# A minibinder against a transglutaminase domain-containing protein

The target is a transglutaminase domain-containing protein from the Patescibacteria group, and the sequence used may represent a single domain. The binding site combines loop, strand and helical surfaces, with nonpolar side chains lying among polar and charged ones.

Target sequence: MKKNIEQLEKNQPKSQTEINQTVLDFLGNLTITIPQDLTVLKDKILNALESRPYNDKTKEHADSIQWKRTASKIIFDGYIYEGKACSDLAIVFLTLCKAAGVDGRLVKLKSIDGKKTHSIAEVNLNSIWYRIDPSARNSVPCEGALTNESIWGKKFKVWKKGRDVWDLNLSNINDEDKIRKHN

Starting sequence of the 65-residue binder: MREYTEEEFKEIAELVIEVIKEEPNLSPEDQARNLASALKEINDIEISLEDALEFLKMAREEMEK

Predicted complex (target, then binder):
Amino acid sequence: MKKNIEQLEKNQPKSQTEINQTVLDFLGNLTITIPQDLTVLKDKILNALESRPYNDKTKEHADSIQWKRTASKIIFDGYIYEGKACSDLAIVFLTLCKAAGVDGRLVKLKSIDGKKTHSIAEVNLNSIWYRIDPSARNSVPCEGALTNESIWGKKFKVWKKGRDVWDLNLSNINDEDKIRKHN
Amino acid sequence: MREYTEEEFKEIAELVIEVIKEEPNLSPEDQARNLASALKEINDIEISLEDALEFLKMAREEMEK
């Protein structure tokens, strides 16, 4: 009993990007060696996950799970909520990159007017940073870590960069105020 | 090309120049993809890839003058 309890505690996720068999099975034989492989991975994720509408019927559930799921849980569930999934998709993308041996980080953005937030990914491939928006079908990787002087910087600033949103002390919808009030 | 409002044109013109400057190593098609992606997220403007390519072409011609 004690050994099993300790094993269960060790198996609880410590980050949203923990790799398990669900993540490895989803990755399959995909390798990431050139920037175009990032687009292939993003498209695989977007093709695999059901985009559920965010509306009066779904709002309660969508809000209740905001920032609570690990990458493996999102993959296993098989869905995200339209318009509310930029962090979820970035986390799945980054976890699969990590499983393929490629380091990355989540970039949380706050609009200059304070009304919007967004998440994108940065990936370090062969010692070069690439930025990509895993929530956007059209996004392709571009060389360079995001700065306030990028195309985003006219309307958004970098709030924080980290492993995932839990690393940024964001764990549920009530934490949105941490971003909107102050950096 | 669809009809764009005066405000849409202003936002597109600003962002297209930044895409050219900040993403110079991407093909025109990839620049168009990232322009469309950014316009949607930053400005709530929907633009086709065909229109994005045309805006990029026009902006490059203007920048060369």

At the outset, the binder's first helix lies against target Ser150, Ile151, Lys154 and Lys155, and the following loop meets target Cys142. Its second helix runs along the target loop from Asn138 to Val140 and reaches target His118, Trp152 and Phe156.

All structures and binding effects described here are computed predictions, not experimental findings. Each mutant is made from, and compared with, the parent sequence, meaning the best design up to that point.

1. Changing binder Glu22 to Arg and Glu23 to Gln gives a large predicted regression from the parent sequence. In the parent, Glu22 of the first helix rests against target Ser150 and Ile151, while Glu23 in the loop meets target Cys142. The mutant cannot be placed reliably on the target, so its contacts are unknown. The charge reversal at position 22 is a plausible cause, but the edits are not separated here. Neither is kept.

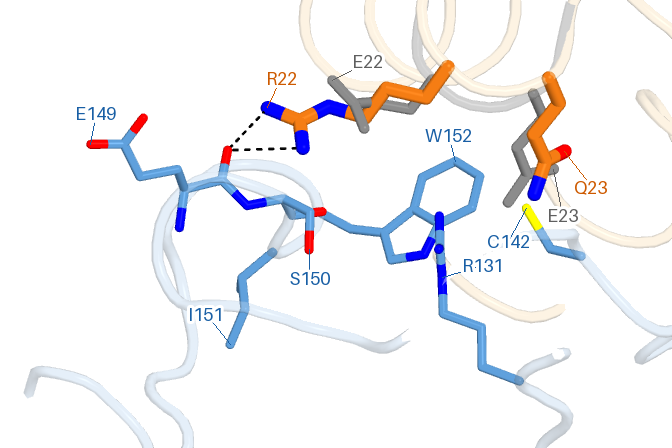
Binder Glu22 to Arg and Glu23 to Gln near target Arg131, Cys142, Ser150 and Ile151, with old side chains in gray, new ones in orange and target residues in blue. The close-ups each come from a single predicted structure, whose polar contacts are dashed; the text goes by what most predictions agree on, which may be fewer bonds.

2. In this mutant, binder Asp30 to Met and Asp44 to Tyr are predicted to render the binder far less sticky toward the target. Asp30 in the second helix originally lies against target Val140, and Asp44 in a loop only grazes target Lys116. Both edits exchange a small acid for a larger, less polar side chain. No dependable bound arrangement emerges to show which is responsible, and the pair is discarded.

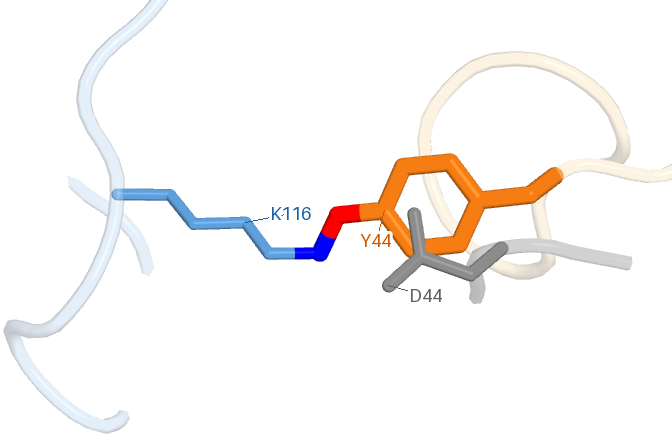
Binder Asp44 to Tyr beside target Lys116.

3. The predicted effect of binder Leu15 to Met on binding, judged against the parent sequence, is neutral. Leucine in the first helix just reaches target Ile151, whereas the longer, more flexible methionine settles against it. The fuller nonpolar contact brings no evident benefit, and Leu15 stays.

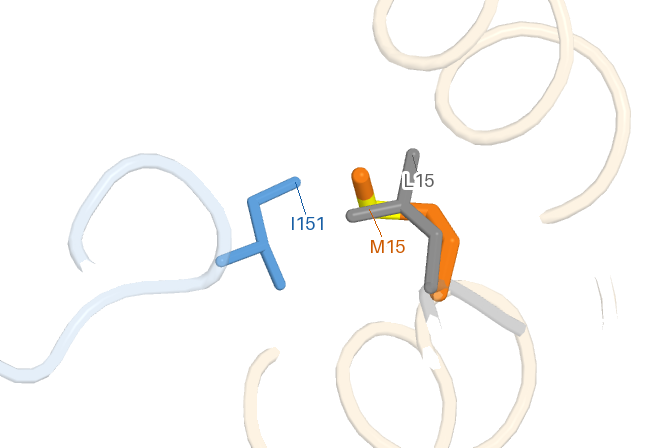
Binder Leu15 to Met beside target Ile151.

4. With the parent sequence as the baseline, binder Ala36 to Gln lowers predicted affinity. Alanine in the second helix has only a glancing contact with target Asn138, to which glutamine forms a hydrogen bond. The backbone of binder Glu22 also gains a hydrogen bond to target Arg131, but binder Ser37 loses its contact with target Asn138. The new bonds, which must compete with water, may not repay that disturbance. Ala36 is retained.

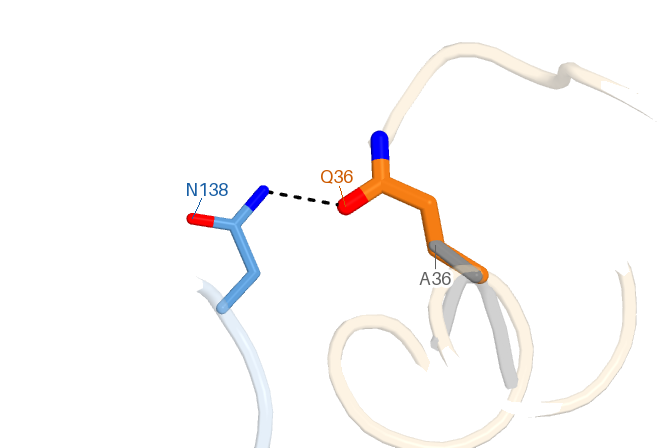
Binder Ala36 to Gln beside target Asn138.

5. Changing binder Val19 to Thr gives essentially no change in predicted binding. Threonine has much the same shape as valine, with a hydroxyl in place of a methyl, and the contact of this first-helix position with target Ile151 becomes marginal. Meanwhile, binder Glu22 gains a salt bridge to target Arg131. These changes may offset each other, or both may matter little. Val19 stays.

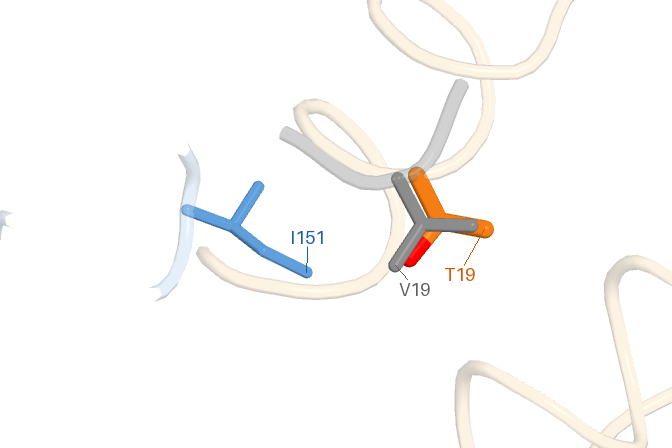
Binder Val19 to Thr beside target Ile151.

6. Together, binder Arg33 to Met and Ile42 to Phe leave the modelled binder about as sticky as the parent sequence. Both lie in the second helix. Methionine preserves arginine's contacts with target Asn138 and Val140. Phenylalanine remains against target Trp152 and Phe156, leaves Lys155, and reaches Leu109 and His118. Elsewhere, binder Leu15 gains target Trp152, while binder Glu18, Val19 and Ser37 lose target Lys154, Ile151 and Ser139, respectively. Packing appears to be redistributed without net gain, and neither edit is kept.

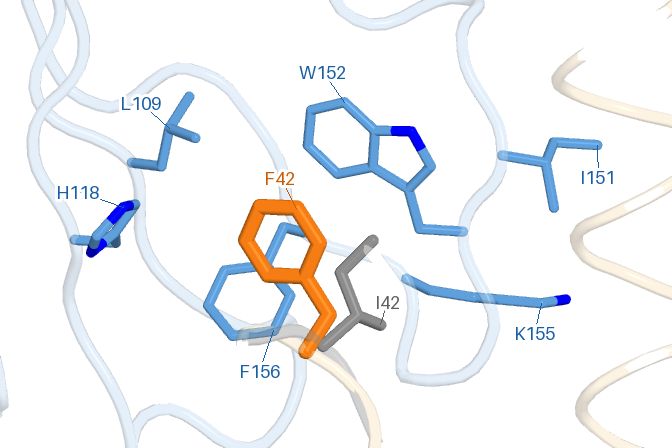
Binder Ile42 to Phe among target Leu109, His118, Trp152, Lys155 and Phe156.

7. The predicted effect of binder Glu18 to Ile and Leu26 to Trp is a large reduction in binding. In the parent, Glu18 of the first helix lies along target Ile151 and Lys154, and Leu26 in the loop touches target Cys142. The mutant has no trustworthy placement. Losing an acid beside a lysine could be costly, as could forcing a bulky indole into the loop, but either explanation is conjecture. The parent sequence stands.

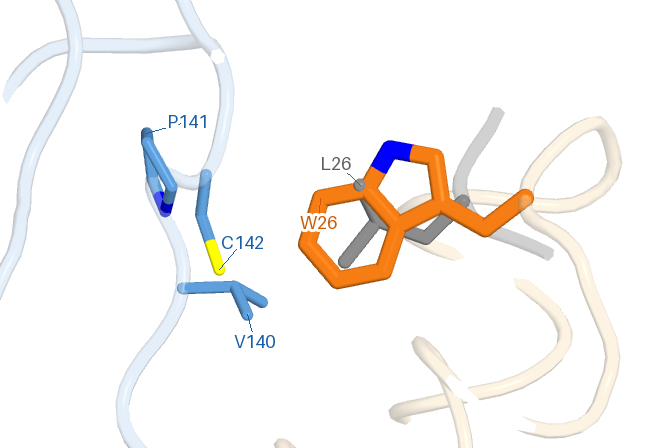
Binder Leu26 to Trp near target Val140, Pro141 and Cys142.

8. Relative to the parent sequence, binder Ala36 to Arg and Glu41 to Asp sharply lower predicted affinity. Ala36 originally skims target Asn138. Glu41, also in the second helix, lies against target His118 and Trp152, hydrogen-bonds to that histidine, and bonds through its own backbone to target Lys116. Aspartate may be too short to maintain this arrangement, or arginine may crowd the target loop, but the mutant complex is too uncertain to tell. Both edits are dropped.

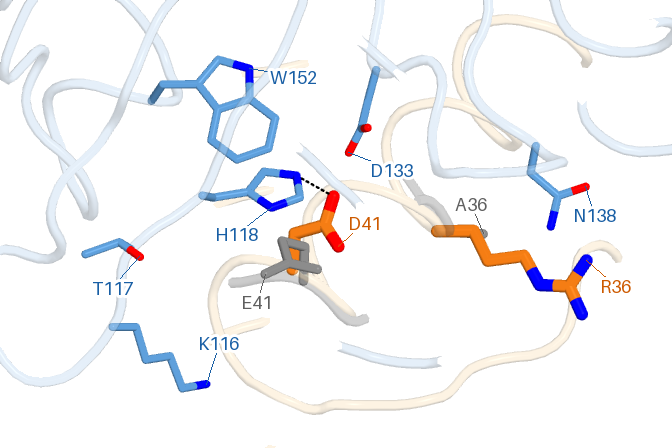
Binder Glu41 to Asp and Ala36 to Arg near target Lys116, His118, Asn138 and Trp152.

9. Changing binder Ala38 to Leu gives a predicted improvement on the parent sequence. Alanine in the second helix scarcely reaches target Ile151, whereas leucine fits against both Ile151 and Trp152. The gain probably comes from covering these nonpolar side chains. A salt bridge between binder Glu22 and target Arg131 also appears, although the same bridge accompanies a neutral result in mutant 5. Leu38 enters the parent sequence.

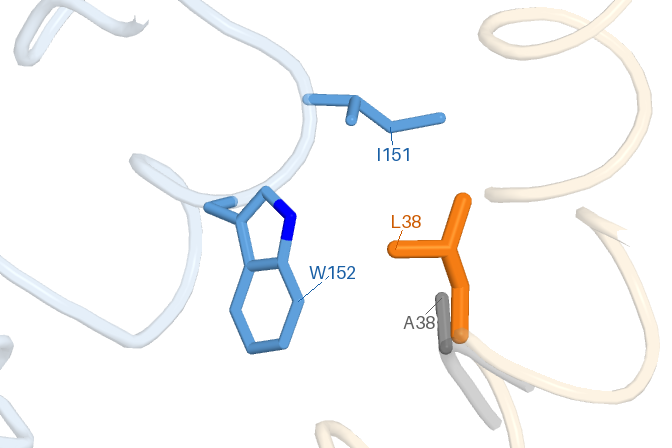
Binder Ala38 to Leu beside target Ile151 and Trp152.

10. In this mutant, binder Asn25 to Asp is expected to make the binder neither more nor less sticky. The loop asparagine makes only a faint contact with target Glu143, and aspartate puts a negative charge near that acid. Any repulsion seems small, perhaps because water screens it. Asn25 stays.

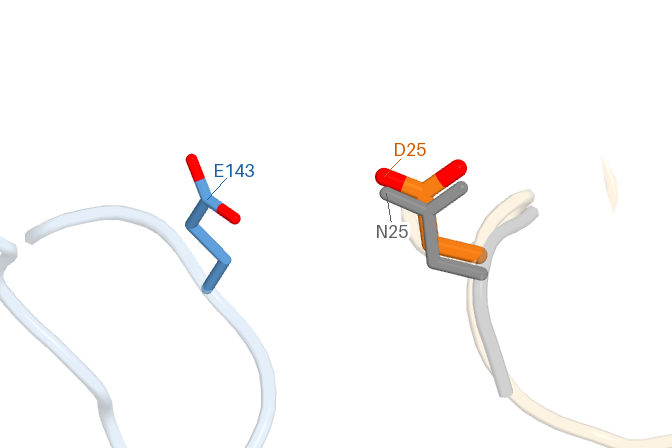
Binder Asn25 to Asp beside target Glu143.

11. The predicted effect of binder Glu23 to Gln and Ser37 to Ala, judged against the parent sequence, is an improvement in binding. Position 23 in the loop still meets target Cys142, and position 37 in the second helix still lies against target Asn138 and Ser139, so the contacts do not explain the gain. Removing a charge and a hydroxyl may ease burial, and alanine favors a helix, but neither edit can be credited alone. Both are carried forward. The tolerance of Gln23 here also points toward Arg22 as the likelier liability in mutant 1.

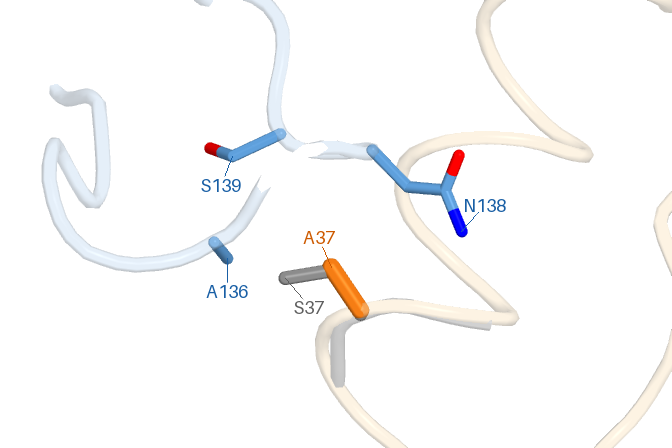
Binder Ser37 to Ala near target Ala136, Asn138 and Ser139.

12. Against the updated parent sequence, binder Ala36 to Ile and Glu41 to Arg keep predicted affinity near baseline. Isoleucine makes fuller contact with target Asn138. Glu41 sits near the like charge of target Asp133, and arginine turns that pairing into a salt bridge. It preserves the hydrogen bond to target His118 and the packing against His118 and Trp152, and adds a hydrogen bond to target Ser135, but the backbone bond to target Lys116 is lost. The exchanges appear to balance, and neither edit is adopted.

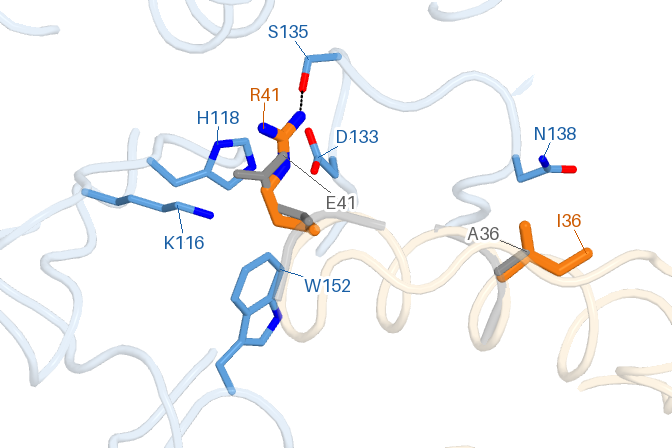
Binder Glu41 to Arg and Ala36 to Ile near target His118, Asp133, Ser135, Asn138 and Trp152.

13. Changing binder Glu41 to Arg alone gives no appreciable change in predicted binding. Arginine again engages target Asp133 and Ser135, retains His118 and Trp152, and gives up the bond to Lys116. This suggests that Ile36 is not masking a benefit in the previous mutant. The cost of desolvating and ordering arginine may absorb what the salt bridge offers. Glu41 stays.

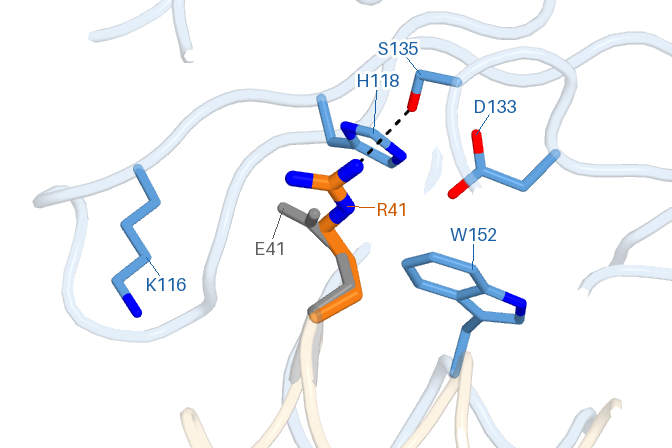
Binder Glu41 to Arg among target Lys116, His118, Asp133, Ser135 and Trp152.

14. In the model, binder Asp30 to Tyr leaves the binder about as sticky as before. Either side chain rests against target Val140, and the aromatic ring finds no additional partner. An acid is apparently dispensable at this second-helix position, but the edit offers no advantage and is not kept.

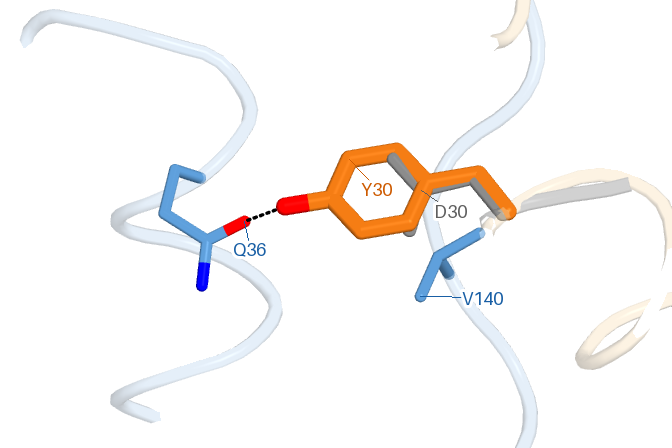
Binder Asp30 to Tyr near target Gln36 and Val140.

15. The computed effect of binder Asn25 to Arg with Asp30 to Tyr on binding is neutral. Arginine extends from the loop to form a salt bridge with target Glu143, which asparagine only brushes, while tyrosine maintains the contact with target Val140. Despite the added charge pair, the parent sequence stands.

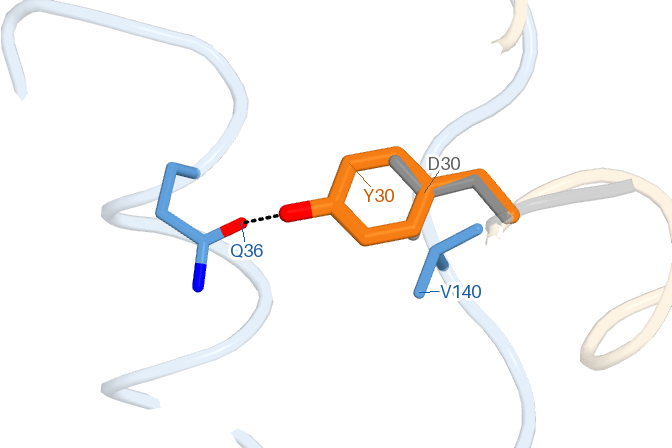
Binder Asp30 to Tyr in the double mutant, with target Gln36 and Val140.

16. With the parent sequence as the baseline, binder Asn25 to Arg alone leaves predicted affinity about level. The salt bridge to target Glu143 forms again. Neutral, acidic and basic side chains thus fare alike at binder position 25, as might be expected of a contact exposed to water. Asn25 is retained.

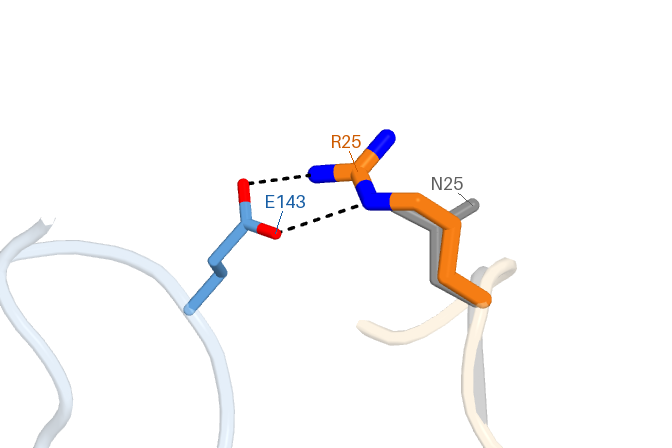
Binder Asn25 to Arg beside target Glu143.

17. Changing binder Ala36 to Lys and Glu41 to Lys gives a large predicted regression from the parent sequence. Lys36 lies more fully against target Asn138. Lys41 stays against target His118 and Trp152 and hydrogen-bonds to target Ser135, but the hydrogen bonds to target His118 and Lys116 disappear. Unlike arginine, it forms no salt bridge with target Asp133. These uncompensated losses may account for the result, although a positive charge at binder position 36 is also present in mutant 8. Neither edit is isolated, and both are discarded.

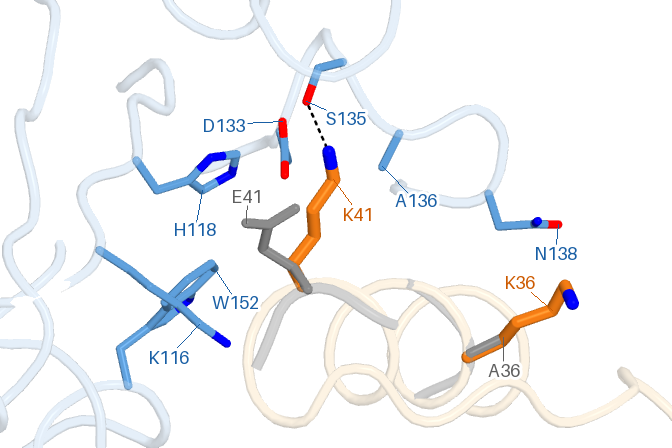
Binder Glu41 to Lys and Ala36 to Lys near target His118, Asp133, Ser135, Asn138 and Trp152.

18. In this mutant, binder Leu38 to Ile is predicted to render the binder less sticky toward the target. Isoleucine remains against target Trp152 but loses target Ile151, and a new contact between binder Glu18 and target Lys154 does not compensate. Since the two side chains are isomers, shape is the likely distinction: leucine branches farther from the backbone and appears better able to span the patch. Leu38 stays.

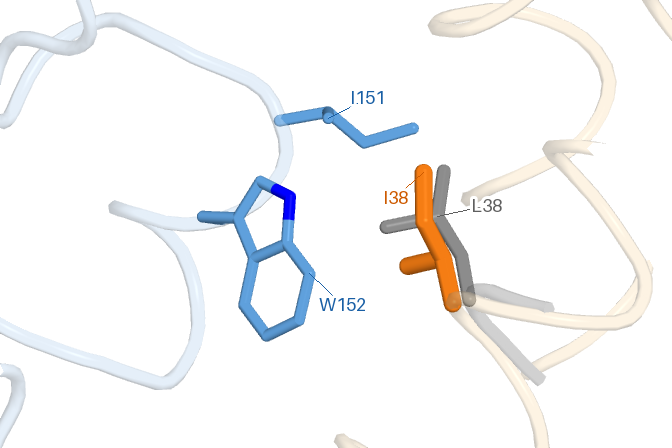
Binder Leu38 to Ile beside target Ile151 and Trp152.

The best design overall is mutant 11, which carries Glu23 to Gln, Ser37 to Ala and Ala38 to Leu. It is predicted to bind better than the starting design, and its interface is modelled with confidence.

Final binder sequence: MREYTEEEFKEIAELVIEVIKEQPNLSPEDQARNLAALLKEINDIEISLEDALEFLKMAREEMEK

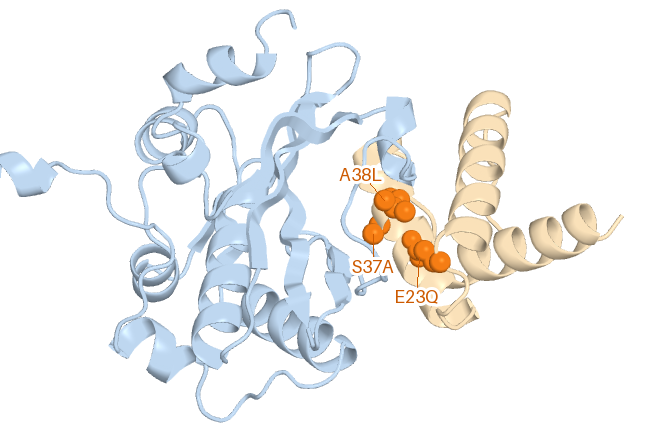
The whole final complex, with the target in pale blue, the binder in pale orange and the side chains that differ from the start as orange spheres.

The predictions favor a binder that covers target Ile151 and Trp152 with nonpolar side chains of suitable shape. Leucine at binder position 38 has the clearest support, outperforming both alanine and isoleucine. Around it, binder Leu15 meets target Ile151, and binder Ile42 meets target Trp152, Lys155 and Phe156. Binder Glu11, Glu18 and Glu22 border this patch, pairing with target Lys155, Lys154 and Arg131, respectively, although their individual contributions are untested.

Along the target loop from Asn138 to Cys142, the predictions favor binder Gln23 and Ala37 as a pair, with binder Arg33 and Asn34 supplying hydrogen bonds to the target backbone. Alanine suffices at binder position 36. At position 41, the favored side chains are glutamate and arginine, both of which lie against target Trp152 while hydrogen-bonding to target His118.

The predictions disfavor glutamine at binder position 36 and isoleucine at 38. They weigh heavily against the binder combinations Arg22 with Gln23, Met30 with Tyr44, Ile18 with Trp26, Arg36 with Asp41, and Lys36 with Lys41. New salt bridges from binder positions 25 and 41, and an aromatic ring at 30, are tolerated but bring no predicted gain in affinity.